Reshaping a minibinder against an AAA ATPase from Halococcus thailandensis

An aspartate on a helix of the target stood out at this site, because several residues of the starting binder offered it hydrogen bonds. The target was an AAA ATPase from Halococcus thailandensis, possibly just one domain of it, and the binder had 87 residues. Everything said here about binding, structures and outcomes alike, came from computation rather than measurement.

Target sequence: MLRTGRFSEKIEVPPPAADTRIALFDAHLSAPVDGIDPEAIGARTDGFVASDMANVAERSARKAMQRAKSETGSGEVTQQDVMEAVSEVDSGQ

Starting binder: SDAERERYGLGDPAKRRAALERALRMLDIHYRNNRAPPPKSNLLRSAVRAARAILAAEGIDVDVDVDAITEDDYRRLRRLGRRVLAQ

In silico complex, binder last:
Amino acid sequence: MLRTGRFSEKIEVPPPAADTRIALFDAHLSAPVDGIDPEAIGARTDGFVASDMANVAERSARKAMQRAKSETGSGEVTQQDVMEAVSEVDSGQ
Amino acid sequence: SDAERERYGLGDPAKRRAALERALRMLDIHYRNNRAPPPKSNLLRSAVRAARAILAAEGIDVDVDVDAITEDDYRRLRRLGRRVLAQ
Repeated sequence: MLRTGRFSEKIEVPPPAADTRIALFDAHLSAPVDGIDPEAIGARTDGFVASDMANVAERSARKAMQRAKSETGSGEVTQQDVMEAVSEVDSGQ
Repeated sequence: SDAERERYGLGDPAKRRAALERALRMLDIHYRNNRAPPPKSNLLRSAVRAARAILAAEGIDVDVDVDAITEDDYRRLRRLGRRVLAQ
């Protein structure tokens, strides 16, 4: 039997707005970046929730790290890294 | 440096303007949602570095610590950056 005393709020929470999604991405990004366009992130992530934005940031950093390991790159996250990560999260991998 | 010039397009007015617009956009997004940036925001640090470099190329030296950006720093960068973009 579910306890009726446990708080169960029926408030419908919309997905975060574009600026909030960009801030969530930034908060979870652990790697330096090279010329990221925040409007492109916002435009491509409609409907993404906080965990999706964290996943995008994590994947972006991984791509930059993989490139640094196999190339003479700086290890900085590029716009292409971010857009590829968005596509992966959007498609379920 | 040569890497900095290429990264921010310092020798190309159109690329330089676009890079400044992106940097100011990131500053606006961050400060619209927060009054003080988190210390480890890589997007904010990158945006501040870009704005500072581009403003310096315009002859405007802004003394800002990218690891300790204040609200006053944000306001100065925004004001000066917008002035450059209005030229």

That aspartate was target D26. Beside it lay the nonpolar I22, F25, V33, I36 and P38, with the acidic D19, D34, D37, E39 and E76 around them. Each round made substitutions in the working design, the best binder so far, and was compared with it.

Round 1. R25->K, in the binder's second helix, was predicted to be tolerated. Lysine kept both the packing and the salt bridge with target E39, as might be expected of another long, positive side chain. With nothing gained, arginine stayed.

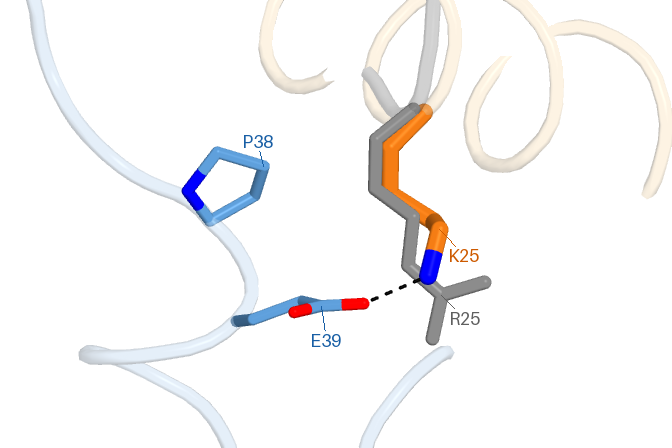
R25->K beside target P38 and E39, with the old side chain in gray, the new one in orange and target residues in blue. The close-ups each come from a single predicted structure, whose polar contacts are dashed; the text counts only contacts that most of the models share.

Round 2. R7->K, in the first helix, ranked about the same. Arginine had formed salt bridges with target D34 and E76, while lysine held only D34. The E76 bridge therefore seemed dispensable, but the working design was unchanged.

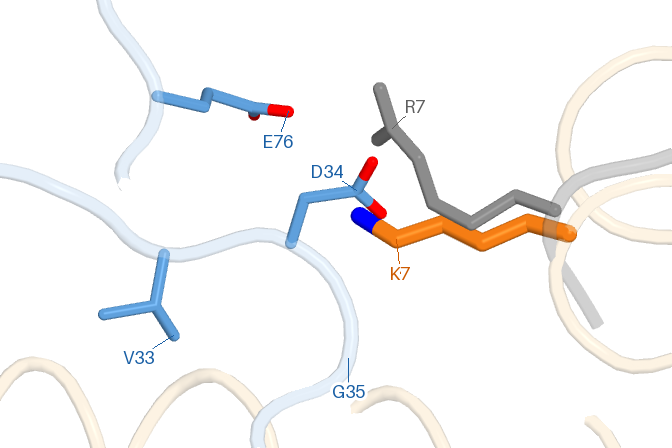
R7->K near target D34 and E76.

Round 3. M26->L, in the second helix, was predicted to be harmless. Methionine had rested against target I22 and P38, and the shorter leucine reached only P38, which apparently sufficed. Methionine was retained.

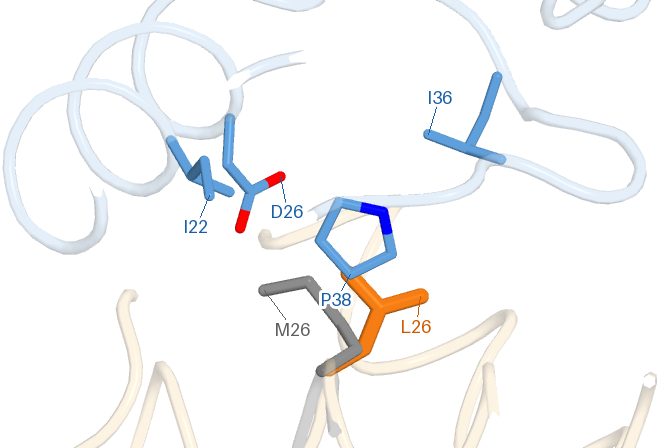
M26->L near target I22 and P38.

Round 4. Together, R25->W and M26->I ranked worse. No reliable pose emerged to show what became of the contacts with target E39, I22 and P38. A bulky ring or a beta-branched side chain might have fitted this helix poorly, but the pair could not be separated.

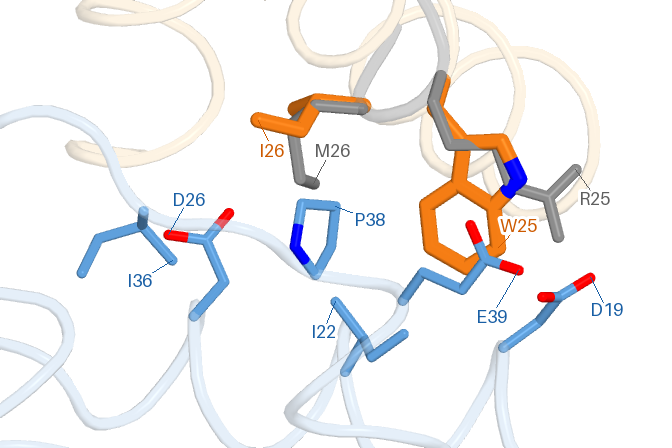
R25->W and M26->I near target I22, P38 and E39.

Round 5. R7->F was predicted to be damaging, and the binder's placement became uncertain. Phenylalanine could not form salt bridges with target D34 or E76. Since lysine had been tolerated, positive charge was probably what this position needed.

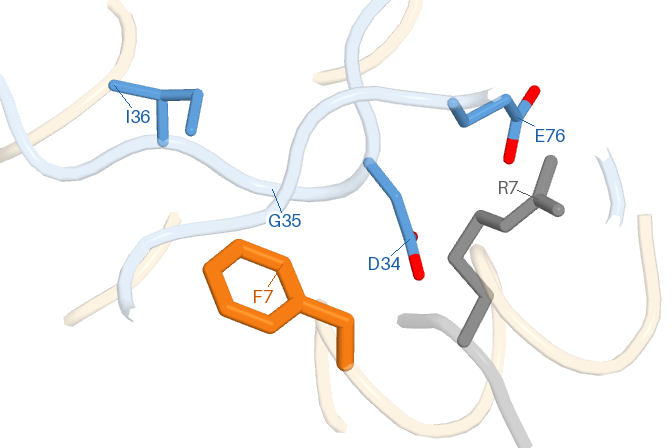
R7->F near target D34 and E76.

Round 6. Y31->L, in the second helix, ranked far better and entered the working design. Neither side chain touched the target steadily. Elsewhere, binder P38 settled against target A27, and the backbone of binder L44 gained a hydrogen bond to target D26, while binder H30 and S41 lost theirs. Leucine may have acted indirectly, by changing how the binder packed internally.

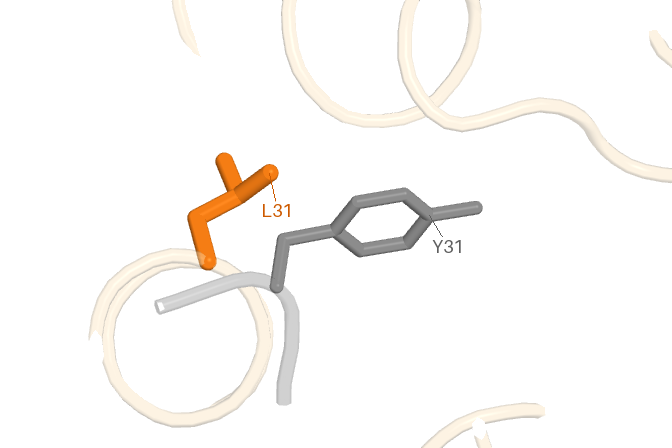
Y31->L, with no target residue close enough to be drawn.

Round 7. The pair H30->S and N42->L was predicted to be very harmful. Position 30 had no steady target contact before or after. At the start of the third helix, leucine traded asparagine's hydrogen bonds to the backbone of target L29 and A31 for packing along L29, S30 and A31. Binder P38 also left target A27. This round alone could not assign the blame.

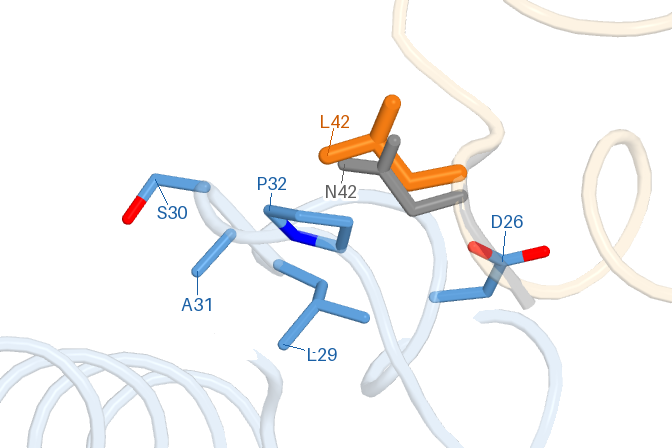
N42->L beside target D26, L29, S30 and A31.

Round 8. On its own, H30->S also ranked far worse, so it could have accounted for the previous result. Although neither residue held the target steadily, binder P38 left target A27, and the backbone bonds from binder N42 and L44 to target D26 disappeared. Binder S41 regained its bond. Histidine perhaps supported the neighboring loop.

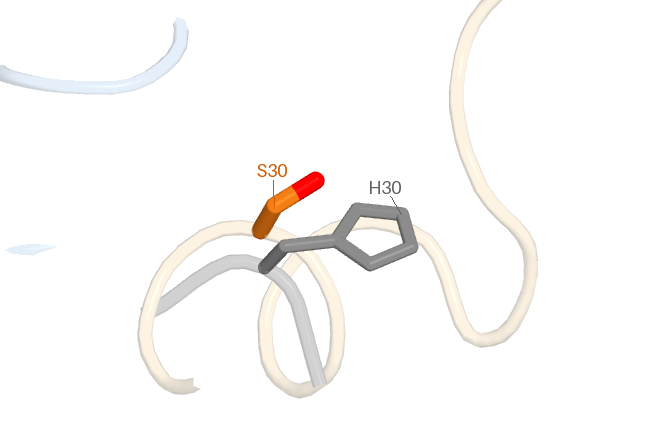
H30->S, with no target residue within drawing range.

Round 9. K40->R, in the loop before the third helix, was predicted to be strongly damaging. Lysine had only grazed target D26, A27, L29 and S30, whereas arginine lay against S30. The charge was unchanged, and the contacts did not explain the loss.

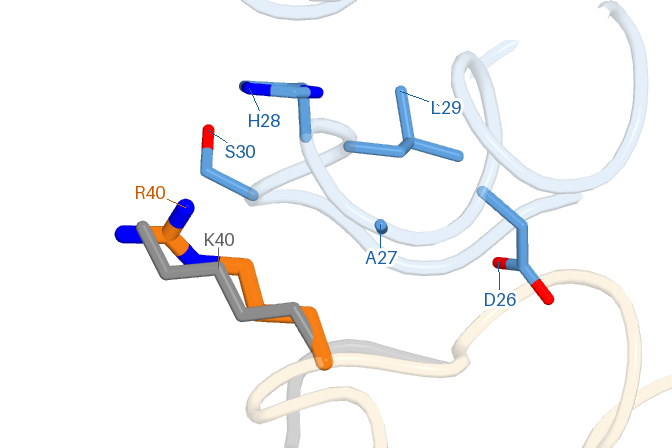
K40->R near target D26, A27, L29 and S30.

Round 10. Combining D28->E with K40->R ranked far worse as well. Position 28, in the second helix, made no steady target contact, and arginine again met target S30. Among other shifts, binder R25 swapped a salt bridge with target D37 for one with D19, and binder N33 lost its bond to the D19 backbone. Glutamate did not rescue K40->R, and its own effect remained unknown.

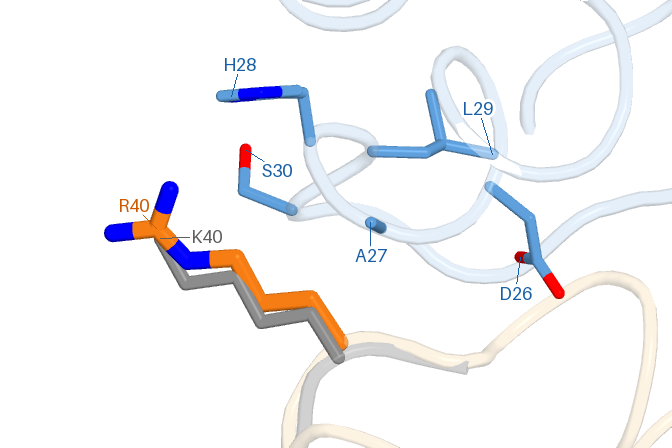
K40->R, made alongside D28->E, near target D26 and S30.

Round 11. L44->V, in the third helix, was predicted to be very harmful. Leucine's backbone had hydrogen-bonded to target D26, but valine made no steady contact, and binder N42 lost its backbone bond to D26 too. Beta-branched valine suits helices less well and may have distorted this first turn.

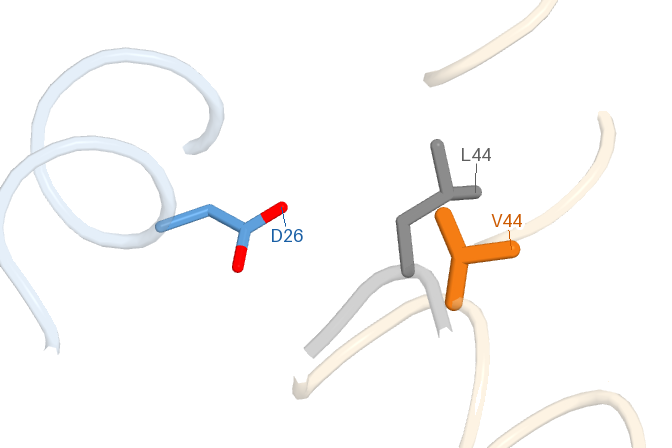
L44->V near target D26.

Round 12. With M26->D the binder ranked far worse and had no dependable pose. Methionine had covered target I22 and P38, so aspartate presumably brought a negative charge to a nonpolar patch on an already acidic surface.

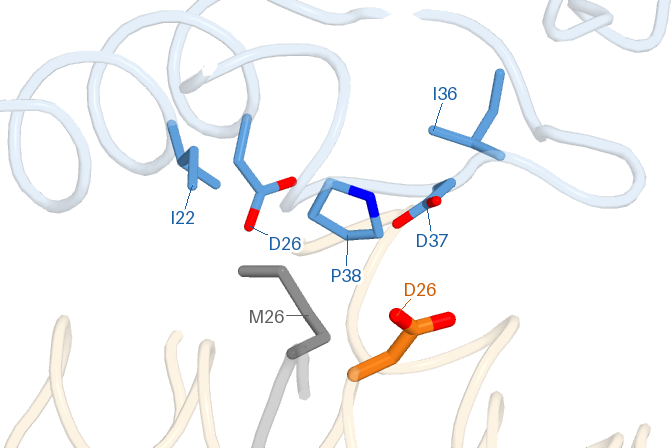
M26->D near target I22, D26 and P38.

Round 13. P38->I, in the binder's loop, was predicted to be highly damaging. Proline had leaned on target A27, and isoleucine found no steady partner. Binder N33 also lost target D19, and binder L43 exchanged target I36 for V33. Proline's rigidity probably helped shape the loop.

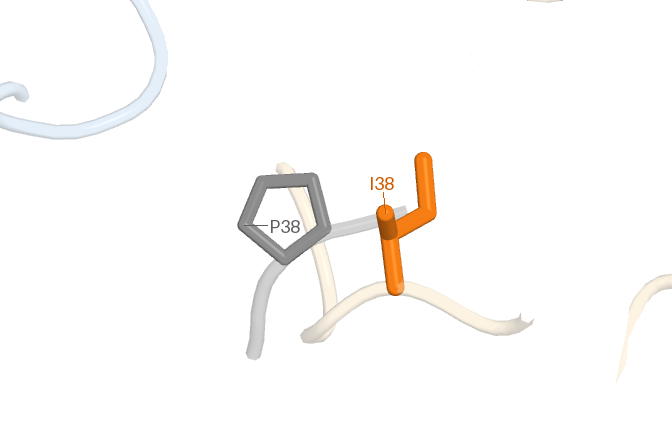
P38->I, with the old binder laid onto the new pose and no target residue near enough to draw.

Round 14. I29->A, in the second helix, together with K40->D ranked far worse and left the pose unresolved. Alanine removed most of a side chain that had packed against target D19, I22 and P38, while aspartate reversed a charge near target D26. Either could have been responsible.

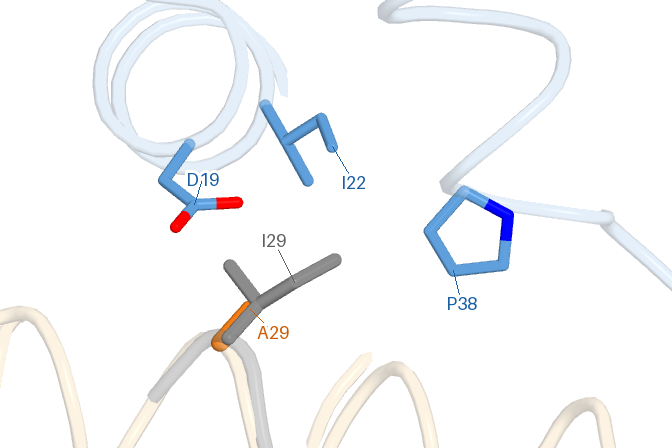
I29->A near target D19, I22 and P38.

Round 15. N42->P and I60->E together were predicted to be advantageous, and both joined the working design. Proline gave up asparagine's hydrogen bonds and packed against target D26 and L29, while binder L43 gained contact with target V33. Proline often suits a helix's first turn and may have stiffened it. Loop position 60 had no steady target contact in either form, but neither substitution could be credited alone.

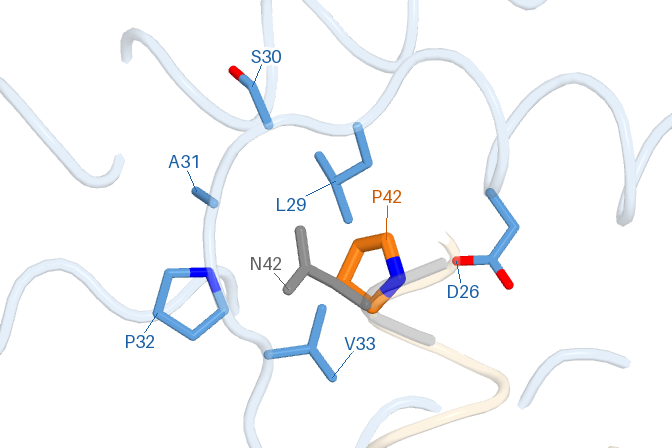
N42->P beside target D26, L29 and A31.

Round 16. R22->H, in the second helix, ranked far worse. Arginine had lain against target D37, which histidine scarcely reached, and binder R25 lost its salt bridge to that residue. New hydrogen bonds, from binder H30 to target D26 and binder N33 to target T20, did not compensate. Arginine's length and charge probably suited this acidic edge.

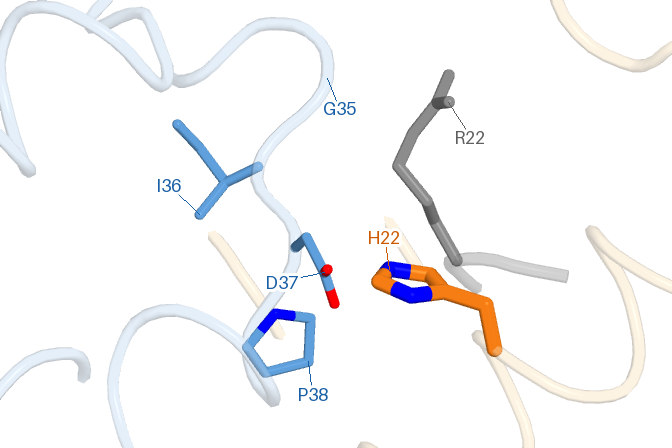
R22->H near target G35 and D37.

Round 17. P42->L with L43->Y, both in the third helix, was predicted to be strongly harmful. Position 42 moved from target D26 and L29 to S30, A31 and P32. Tyrosine kept leucine's contacts with target F25, D26, V33 and I36, adding P38 and a hydrogen bond to the I36 backbone. However, binder L44 lost its backbone bond to target D26, and binder R25 its bridge to target E39. The pair may have displaced the helix.

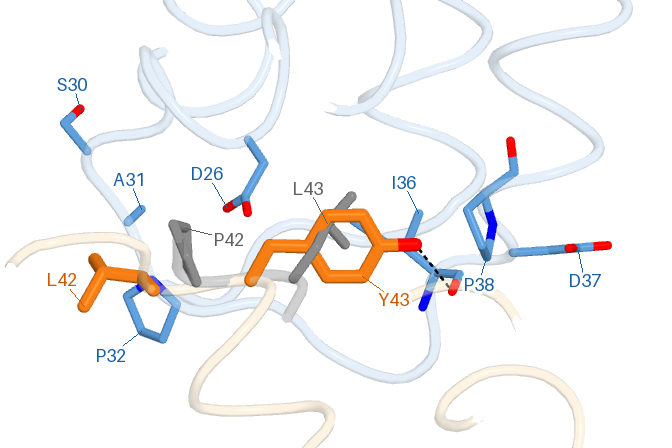
P42->L and L43->Y near target D26, A31, I36 and P38.

Round 18. R25->A was predicted to be helpful and was carried forward. Alanine gave up salt bridges with target D37 and E39 but still packed against E39. Exposed salt bridges often contribute little, and alanine may have favored the helix, though the contacts did not explain the gain.

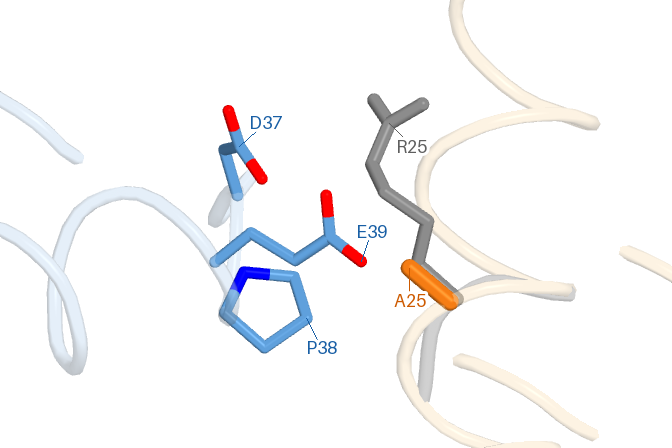
R25->A beside target D37, P38 and E39.

The best design carried R25->A, Y31->L, N42->P and I60->E. It ranked far better than the start, and its interface was predicted with confidence.

Final binder: SDAERERYGLGDPAKRRAALERALAMLDIHLRNNRAPPPKSPLLRSAVRAARAILAAEGEDVDVDVDAITEDDYRRLRRLGRRVLAQ

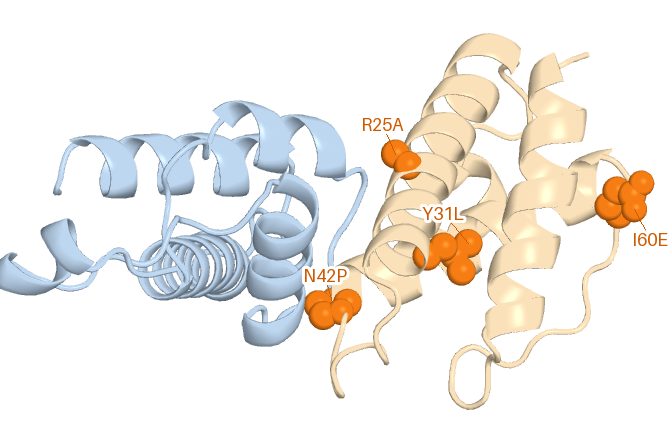
The final complex, with the target in pale blue, the binder in pale orange and the side chains that differ from the start as orange spheres.

The predictions favored a binder that presented the start of a helix to target D26, with backbone hydrogen bonds from binder L43 and L44. Nonpolar side chains surrounded this anchor: binder L43 against target F25, V33 and I36, methionine or leucine at 26 against target P38, and I29 against target I22 and P38. Proline was preferred at binder 38, and at 42 when paired with E60.

At the acidic rim, the models favored a positive residue at binder 7 for target D34 and arginine at 22 beside target D37, but only alanine was needed at 25. Binder R32 and N33 held target D19, though neither was varied. Binder L31, H30 and K40 were preferred despite little direct contact. The predictions argued against an acid at 26, phenylalanine at 7, valine at 44, and substitutions that added contacts while loosening the backbone's hold on target D26.